# Fitting a nanobody to a RovC-like domain

How can a binder cover exposed greasy side chains while accommodating the charges beside them? That is the problem posed by this mostly helical site on the T6SS transcription factor RovC-like DNA binding domain-containing protein, where aromatic and aliphatic residues lie among acidic and basic ones.

Target sequence: MKPKVQDEVPWSDRVTAYDNEHFTVYMRLLDASADDASEDEMAQLVLGIDPVREPERARMAVRSHLGRANWMVTTGYKELFAR

Starting nanobody: QVQLVESGGGLVQPGGSLRLSCAASGFDPEKYATLIMGWFRQAPGQGLEAVAAIFIPPGSTYYADSVKGRFTISRDNSKNTLYLQMNSLRAEDTAVYYCAAVLEDKDTPGVKLKYWGQGTLVTVSS

Predicted structure:
Amino acid sequence: MKPKVQDEVPWSDRVTAYDNEHFTVYMRLLDASADDASEDEMAQLVLGIDPVREPERARMAVRSHLGRANWMVTTGYKELFAR
Amino acid sequence: QVQLVESGGGLVQPGGSLRLSCAASGFDPEKYATLIMGWFRQAPGQGLEAVAAIFIPPGSTYYADSVKGRFTISRDNSKNTLYLQMNSLRAEDTAVYYCAAVLEDKDTPGVKLKYWGQGTLVTVSS
Repeated sequence: MKPKVQDEVPWSDRVTAYDNEHFTVYMRLLDASADDASEDEMAQLVLGIDPVREPERARMAVRSHLGRANWMVTTGYKELFAR
Repeated sequence: QVQLVESGGGLVQPGGSLRLSCAASGFDPEKYATLIMGWFRQAPGQGLEAVAAIFIPPGSTYYADSVKGRFTISRDNSKNTLYLQMNSLRAEDTAVYYCAAVLEDKDTPGVKLKYWGQGTLVTVSS
């Protein structure tokens, strides 16, 4: 069963349970973004949100999750190694 | 069961180069996925600093600002080995360097396992 995607990532300055459950989603978004996928393509293919039926939700979710994914690969991942 | 073993540390002059290796063994790839591998370092009397990391997938890399352009992280998938190529070494790079990995249980997303090597000493001195 795939984890449920929220419209906005629950933001924190620390890694959350949501982050742990959606780590692969973040990586797929970063991969798609590097391949110049559109917001609509990322919403549909990675997040499972229909951008025609739910355009505001698609935009919000993609931007929120991409922002969090960038934070994860620059900052948040270090918490996963805490000793 | 999982082991990370570093090698390649030693004494080198400023401006020199070293290549660190980290051999990973002992995990079941049918049960666990490697998500992140990286290098950390700890200089005497200092905290642990993240030096470089590679995310698997998508292959993205991270470098500390202090090492960008001088260090290169890479991974040999066929040998399950992580590397750190260190060029233009400086005295401030002197530290114990640790290899580390984060794995995820394929059946239980959200459960992360972390592993550390024992460290390898790099000394940069005239």

All structures and outcomes here come from computation, and none has been measured. Residues are numbered sequentially along each chain, without an antibody numbering scheme. Every mutation is in the binder, and each variant is built on and compared with the best design so far.

## 1. Tyr62Leu and Lys114Leu

Q: What happens when leucine replaces both a CDR2 tyrosine and a CDR3 lysine?

A: The variant is a poorer predicted binder, so the starting design stays. Tyr62 originally rests against the target's Thr74 and Tyr77, while Lys114 meets target Phe81 and hydrogen-bonds to the Ala82 backbone. The variant cannot be placed reliably, so its contacts are unknown, and neither mutation can be blamed alone.

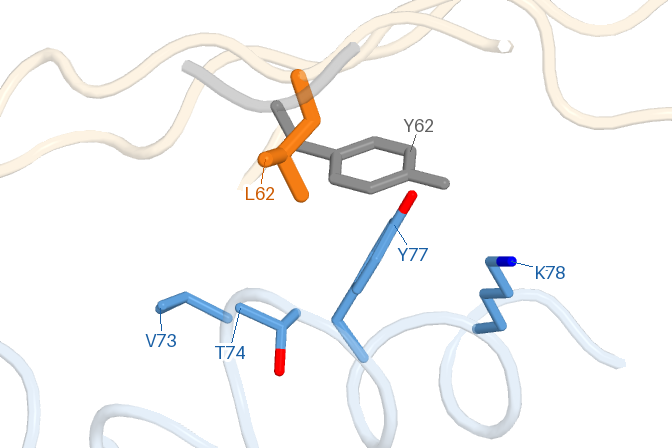
Tyr62Leu is shown near target Thr74 and Tyr77, with the old side chain gray, the new one orange and target residues blue. These views use one predicted model apiece and draw its polar contacts as dashes; a bond that most other predictions lack is treated as absent in the text.

## 2. Lys114Asp

Q: How does a short, acidic side chain fare at this CDR3 position?

A: It gives a far better predicted binder and is carried forward. Asp114 keeps the contact with target Phe81 and the bond to the Ala82 backbone, and adds packing against Ala82. Binder Lys112 also gains contact with target Leu80. A shorter polar group may fit this loop more comfortably than lysine does.

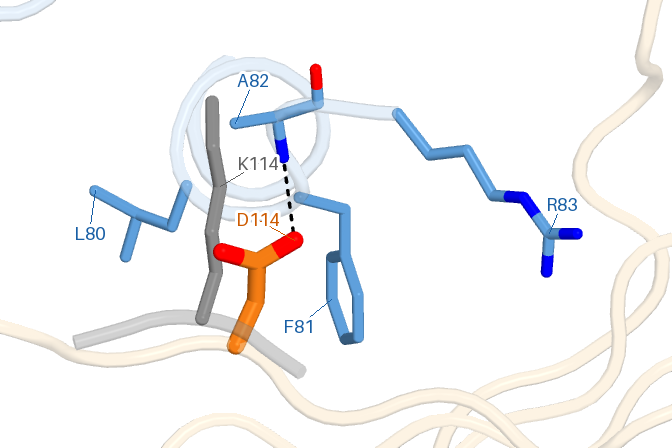
Lys114Asp is shown beside target Leu80, Phe81, Ala82 and Arg83.

## 3. Lys112Ala

Q: What follows from trimming this CDR3 lysine to a methyl group?

A: The result is a far poorer predicted binder, and Lys112 stays. Lysine hydrogen-bonds to the target's Asn20 backbone and lies against its Phe23 and Leu80. Alanine makes no lasting contact, and binder Tyr62 loses its hydrogen bond to target Lys78. Lysine probably suits this spot by combining a long hydrocarbon stem with a polar tip.

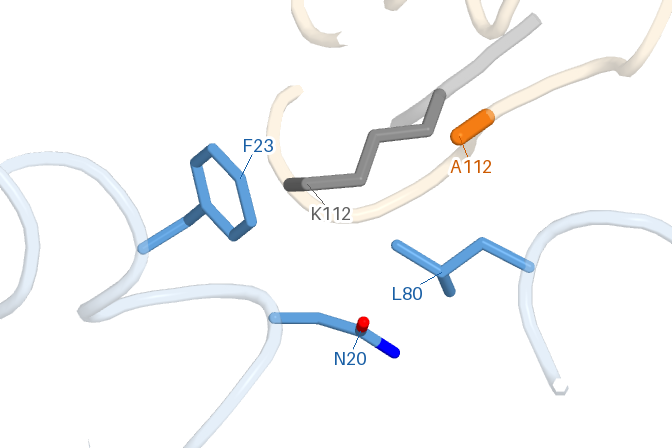
Lys112Ala is shown with target Asn20, Phe23 and Leu80.

## 4. Ala53Ile

Q: What does extra hydrophobic bulk do here in CDR2?

A: Predicted binding is about the same, and Ala53 is retained. Either side chain touches target Tyr77, but with isoleucine, binder Ile36, Ala50 and Tyr62 lose their respective contacts with target Tyr77, Lys78 and Thr74. The bulk seems to shift the packing without a net benefit.

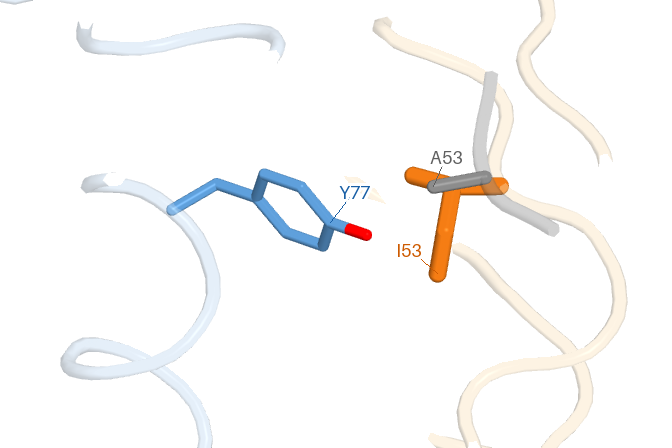
Ala53Ile is shown beside target Tyr77.

## 5. Asp114Tyr

Q: How does an aromatic ring compare with the CDR3 aspartate?

A: It makes a far poorer predicted binder, so Asp114 remains. Aspartate fits against target Phe81 and Ala82 and bonds to the latter's backbone. Tyrosine may be too large, though without a dependable modelled arrangement this is only an inference.

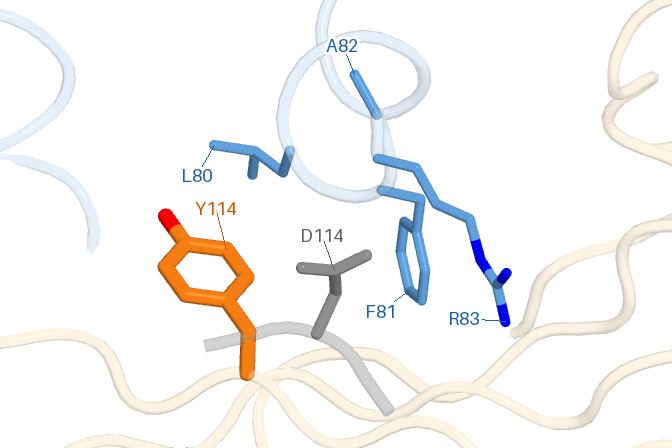
Asp114Tyr is shown with target Leu80 through Arg83.

## 6. Ile36Val and Ala101Tyr

Q: What if a CDR1 side chain shrinks while one in CDR3 grows?

A: The variant is a comparable predicted binder, and neither mutation is kept. Valine reaches the same target residues as isoleucine: Phe23, Tyr77 and Phe81. Binder position 101 only grazes target Phe81 as either alanine or tyrosine. The unchanged partners are consistent with the outcome.

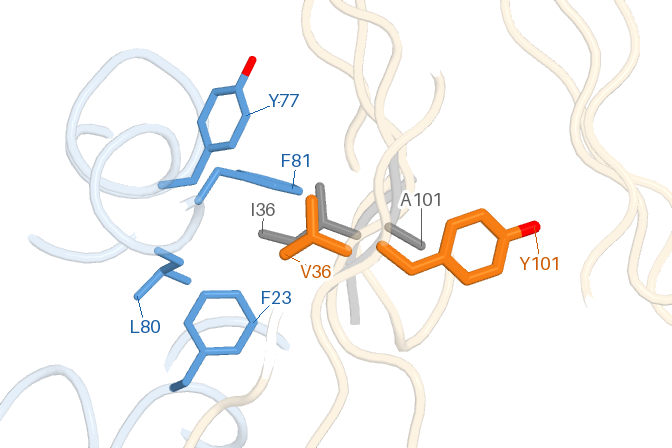
Ile36Val and Ala101Tyr are shown with target Phe23, Tyr77 and Phe81.

## 7. Asp114Gly

Q: What comes of removing this CDR3 side chain altogether?

A: Glycine yields a far poorer predicted binder and is not adopted. No trustworthy placement shows what becomes of aspartate's contacts with target Phe81 and Ala82. Since both tyrosine and glycine fare badly, avoiding bulk seems insufficient. Glycine may offer too little packing or loosen the loop.

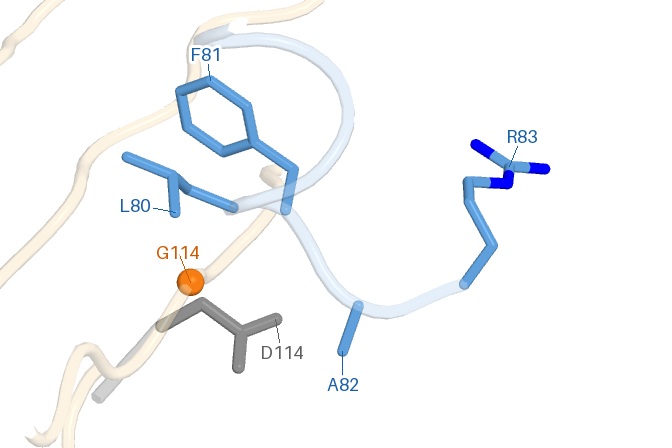
Asp114Gly is shown near target Phe81, Ala82 and Arg83.

## 8. Pro57Ile

Q: How does the design respond when a CDR2 proline becomes isoleucine?

A: It becomes a better predicted binder, and Ile57 is carried forward. Proline scarcely reaches target Met27 and Asp31, whereas isoleucine settles against both. Its branched hydrocarbon plausibly suits the flexible, nonpolar methionine. The gain comes despite lost contacts between binder Tyr62 and target Thr74, and between binder Lys112 and target Leu80.

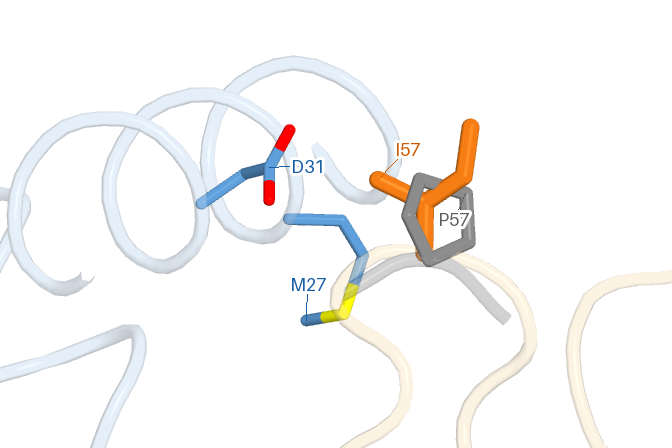
Pro57Ile is shown with target Met27 and Asp31.

## 9. Pro58Ala and Val102Ala

Q: What is the effect of placing alanine in both CDR2 and CDR3?

A: This is a better predicted binder, and both mutations join the best design so far. Ala58 keeps proline's contacts with target Met27 and Leu30 but drops Asp31. Ala102 keeps valine's contact with target Phe81 but drops Leu80.

Elsewhere, binder Ile57 gains target Arg28, binder Tyr62 regains target Thr74, and binder Glu104 forms a hydrogen bond to target Thr24. Smaller residues may let the loops settle differently, although the two contributions cannot be separated.

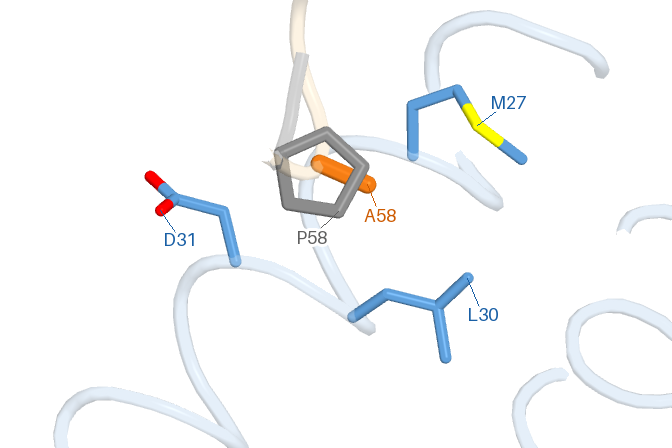
Pro58Ala is shown with target Met27, Leu30 and Asp31.

## 10. Ile57Lys

Q: What does a positive charge do at this CDR2 position?

A: A far poorer predicted binder results, so Ile57 stays. Isoleucine touches target Met27 and Arg28, while lysine keeps only Met27. Binder Ala58, Glu104 and Lys112 also lose their respective links to target Leu30, Thr24 and Phe23. Repulsion from target Arg28 is a plausible cause.

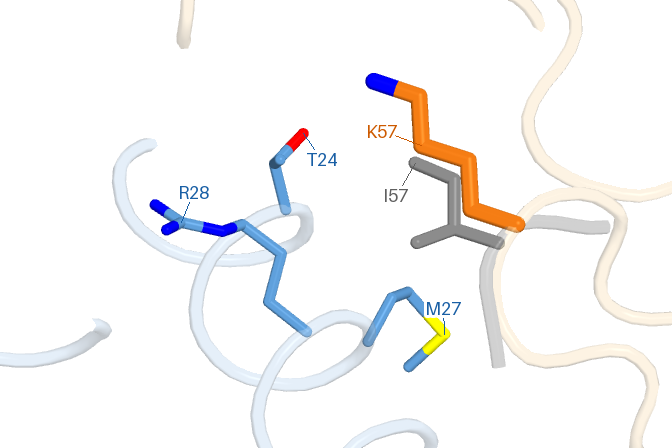
Ile57Lys is shown beside target Thr24, Met27 and Arg28.

## 11. Phe55Leu and Tyr62Asn

Q: How do leucine and asparagine compare with two CDR2 rings?

A: They make a far poorer predicted binder, and both rings are retained. Leu55 still meets target Phe23, Met27 and Val73 but loses Tyr77. Asn62 touches target Tyr77 and hydrogen-bonds to it and to the Val73 backbone, yet gives up tyrosine's contacts with Thr74 and Lys78. Binder Lys112 also loses target Phe23. The new hydrogen bonds apparently cannot offset the combined losses.

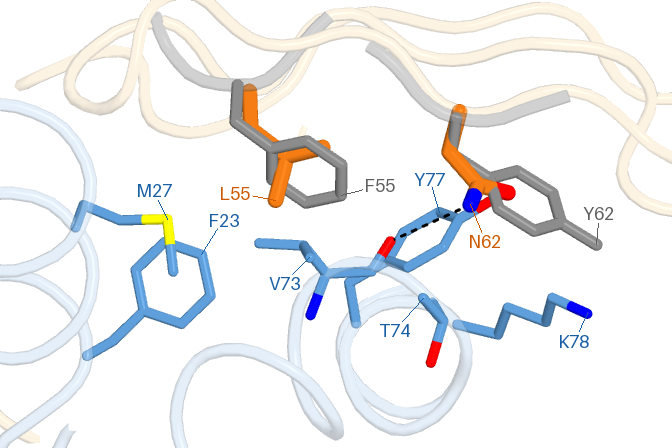
Phe55Leu and Tyr62Asn are shown with target Phe23, Val73, Tyr77 and Lys78.

## 12. Pro109Asn

Q: What happens when a CDR3 proline becomes a polar amide?

A: Predicted binding hardly changes, and Pro109 stays. Proline only brushes target Met1, Pro3 and Glu21, and asparagine has no persistent partner, suggesting a peripheral position. The bond from binder Glu104 to target Thr24 disappears without evident cost.

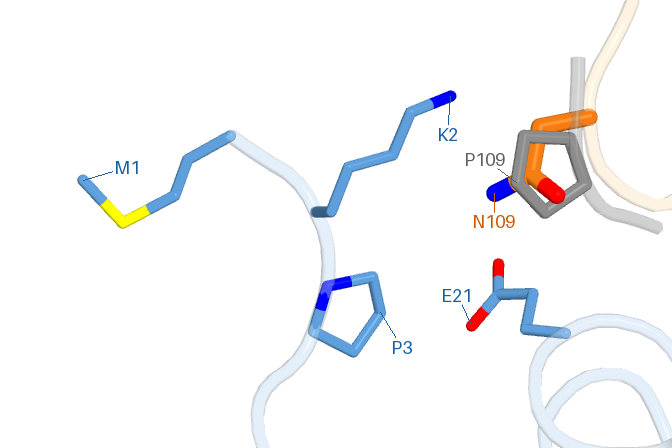
Pro109Asn is shown near target Met1, Pro3 and Glu21.

## 13. Gly110Tyr

Q: How does a large ring fare in place of a CDR3 glycine?

A: The two designs are similar predicted binders, so Gly110 remains. Glycine's backbone hydrogen-bonds to that of target Asn20, while tyrosine instead leans against target Glu21. One interaction may roughly compensate for the other.

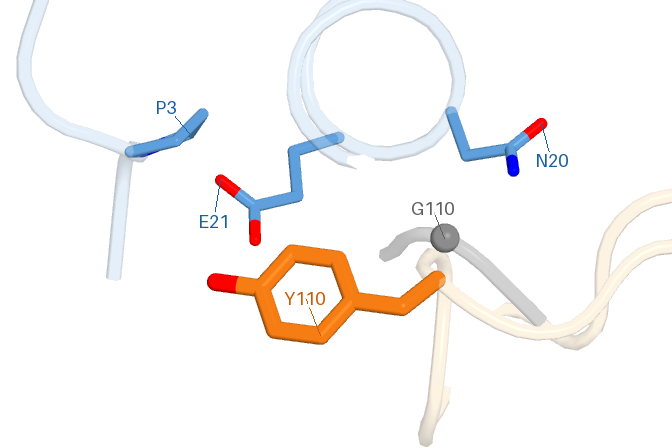
Gly110Tyr is shown with target Pro3, Asn20 and Glu21.

## 14. Leu35Phe and Ala100Val

Q: What follows from enlarging hydrophobic residues in CDR1 and CDR3?

A: The pair gives a poorer predicted binder and is dropped. Position 35 still touches target Phe23, and position 100 still touches target Phe81. Binder Asp114 exchanges its bond to the target's Ala82 backbone for a salt bridge with Arg83. Crowding by either mutation is possible, but the contacts do not clearly explain the decline.

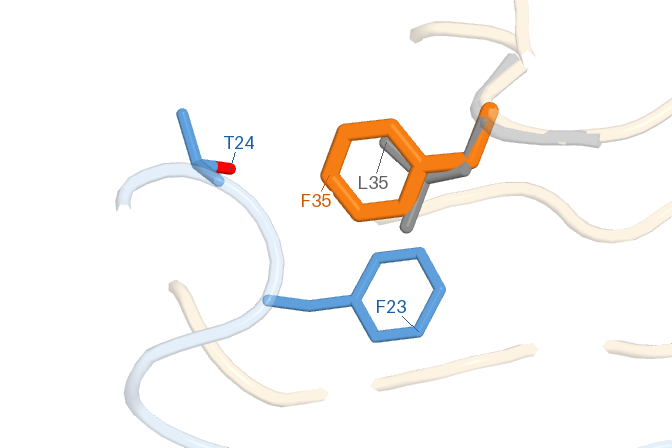
Leu35Phe is shown beside target Phe23 and Thr24.

## 15. Phe55Gln and Tyr62Ile

Q: What if CDR2 carries an amide at 55 and a branched hydrocarbon at 62?

A: The variant is a far poorer predicted binder, and neither mutation is kept. Gln55 retains target Met27 and Val73 but loses Phe23 and Tyr77. Ile62 retains target Thr74 and Tyr77 but loses both packing and hydrogen bonding with Lys78. Binder Ala58 and Lys112 also part from target Leu30 and Phe23, respectively. Broad rings probably span this surface better, though neither position is tested alone.

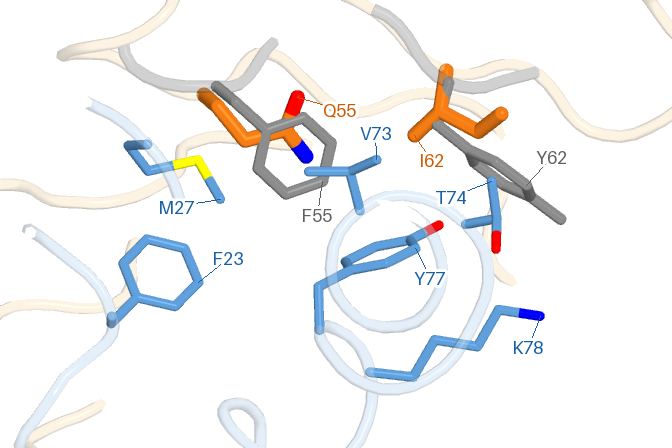
Phe55Gln and Tyr62Ile are shown with target Phe23, Met27, Tyr77 and Lys78.

## 16. Asp114Ser

Q: How does a neutral hydroxyl compare with the CDR3 carboxylate?

A: Serine gives about as good a predicted binder, and Asp114 is retained. It keeps the contact with target Phe81 but loses the packing and hydrogen bond with Ala82. Neither that bond nor negative charge therefore seems essential. Set beside lysine, tyrosine and glycine, this suggests a preference for a small polar side chain.

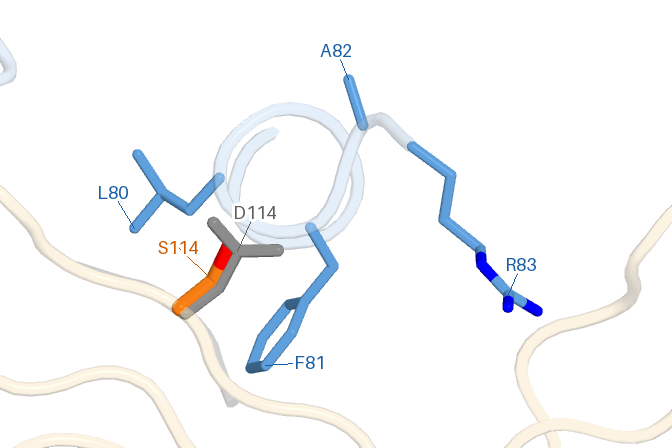
Asp114Ser is shown with target Leu80 through Arg83.

## What the predictions favor

The best design overall is variant 9, which carries Pro57Ile, Pro58Ala, Val102Ala and Lys114Asp. It is a far better predicted binder than the start, with a confidently modelled interface.

Final sequence: QVQLVESGGGLVQPGGSLRLSCAASGFDPEKYATLIMGWFRQAPGQGLEAVAAIFIIAGSTYYADSVKGRFTISRDNSKNTLYLQMNSLRAEDTAVYYCAAALEDKDTPGVKLDYWGQGTLVTVSS

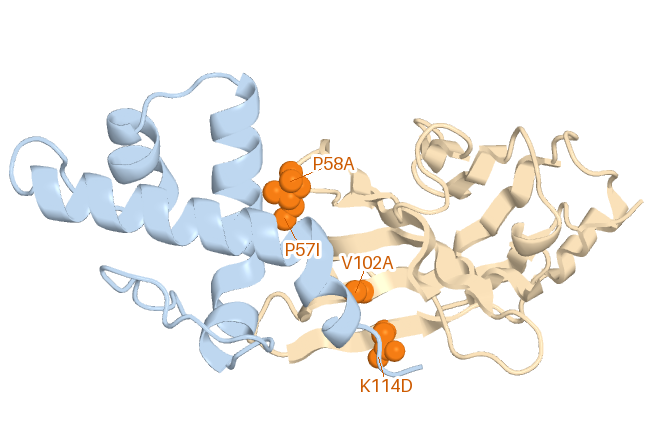
The whole final complex shows the target in pale blue and the binder in pale orange, with side chains that differ from the start as orange spheres.

The predictions favor a hydrophobic cover over the target's Phe23, Met27, Tyr77 and Phe81. Binder Phe55 and Tyr62 supply aromatic rings, supported by aliphatic residues at 35 and 36, while framework Phe40 and Trp116 meet target Phe81. Isoleucine is favored at binder position 57, alanines as a pair at 58 and 102, long-reaching lysine at 112, and small polar aspartate or serine at 114. The changes tried at 53, 109 and 110 make little difference.

The predictions argue against lysine at binder position 57, alanine at 112, and lysine, tyrosine or glycine at 114. They also disfavor enlarging 35 and 100 together, or removing both rings at 55 and 62.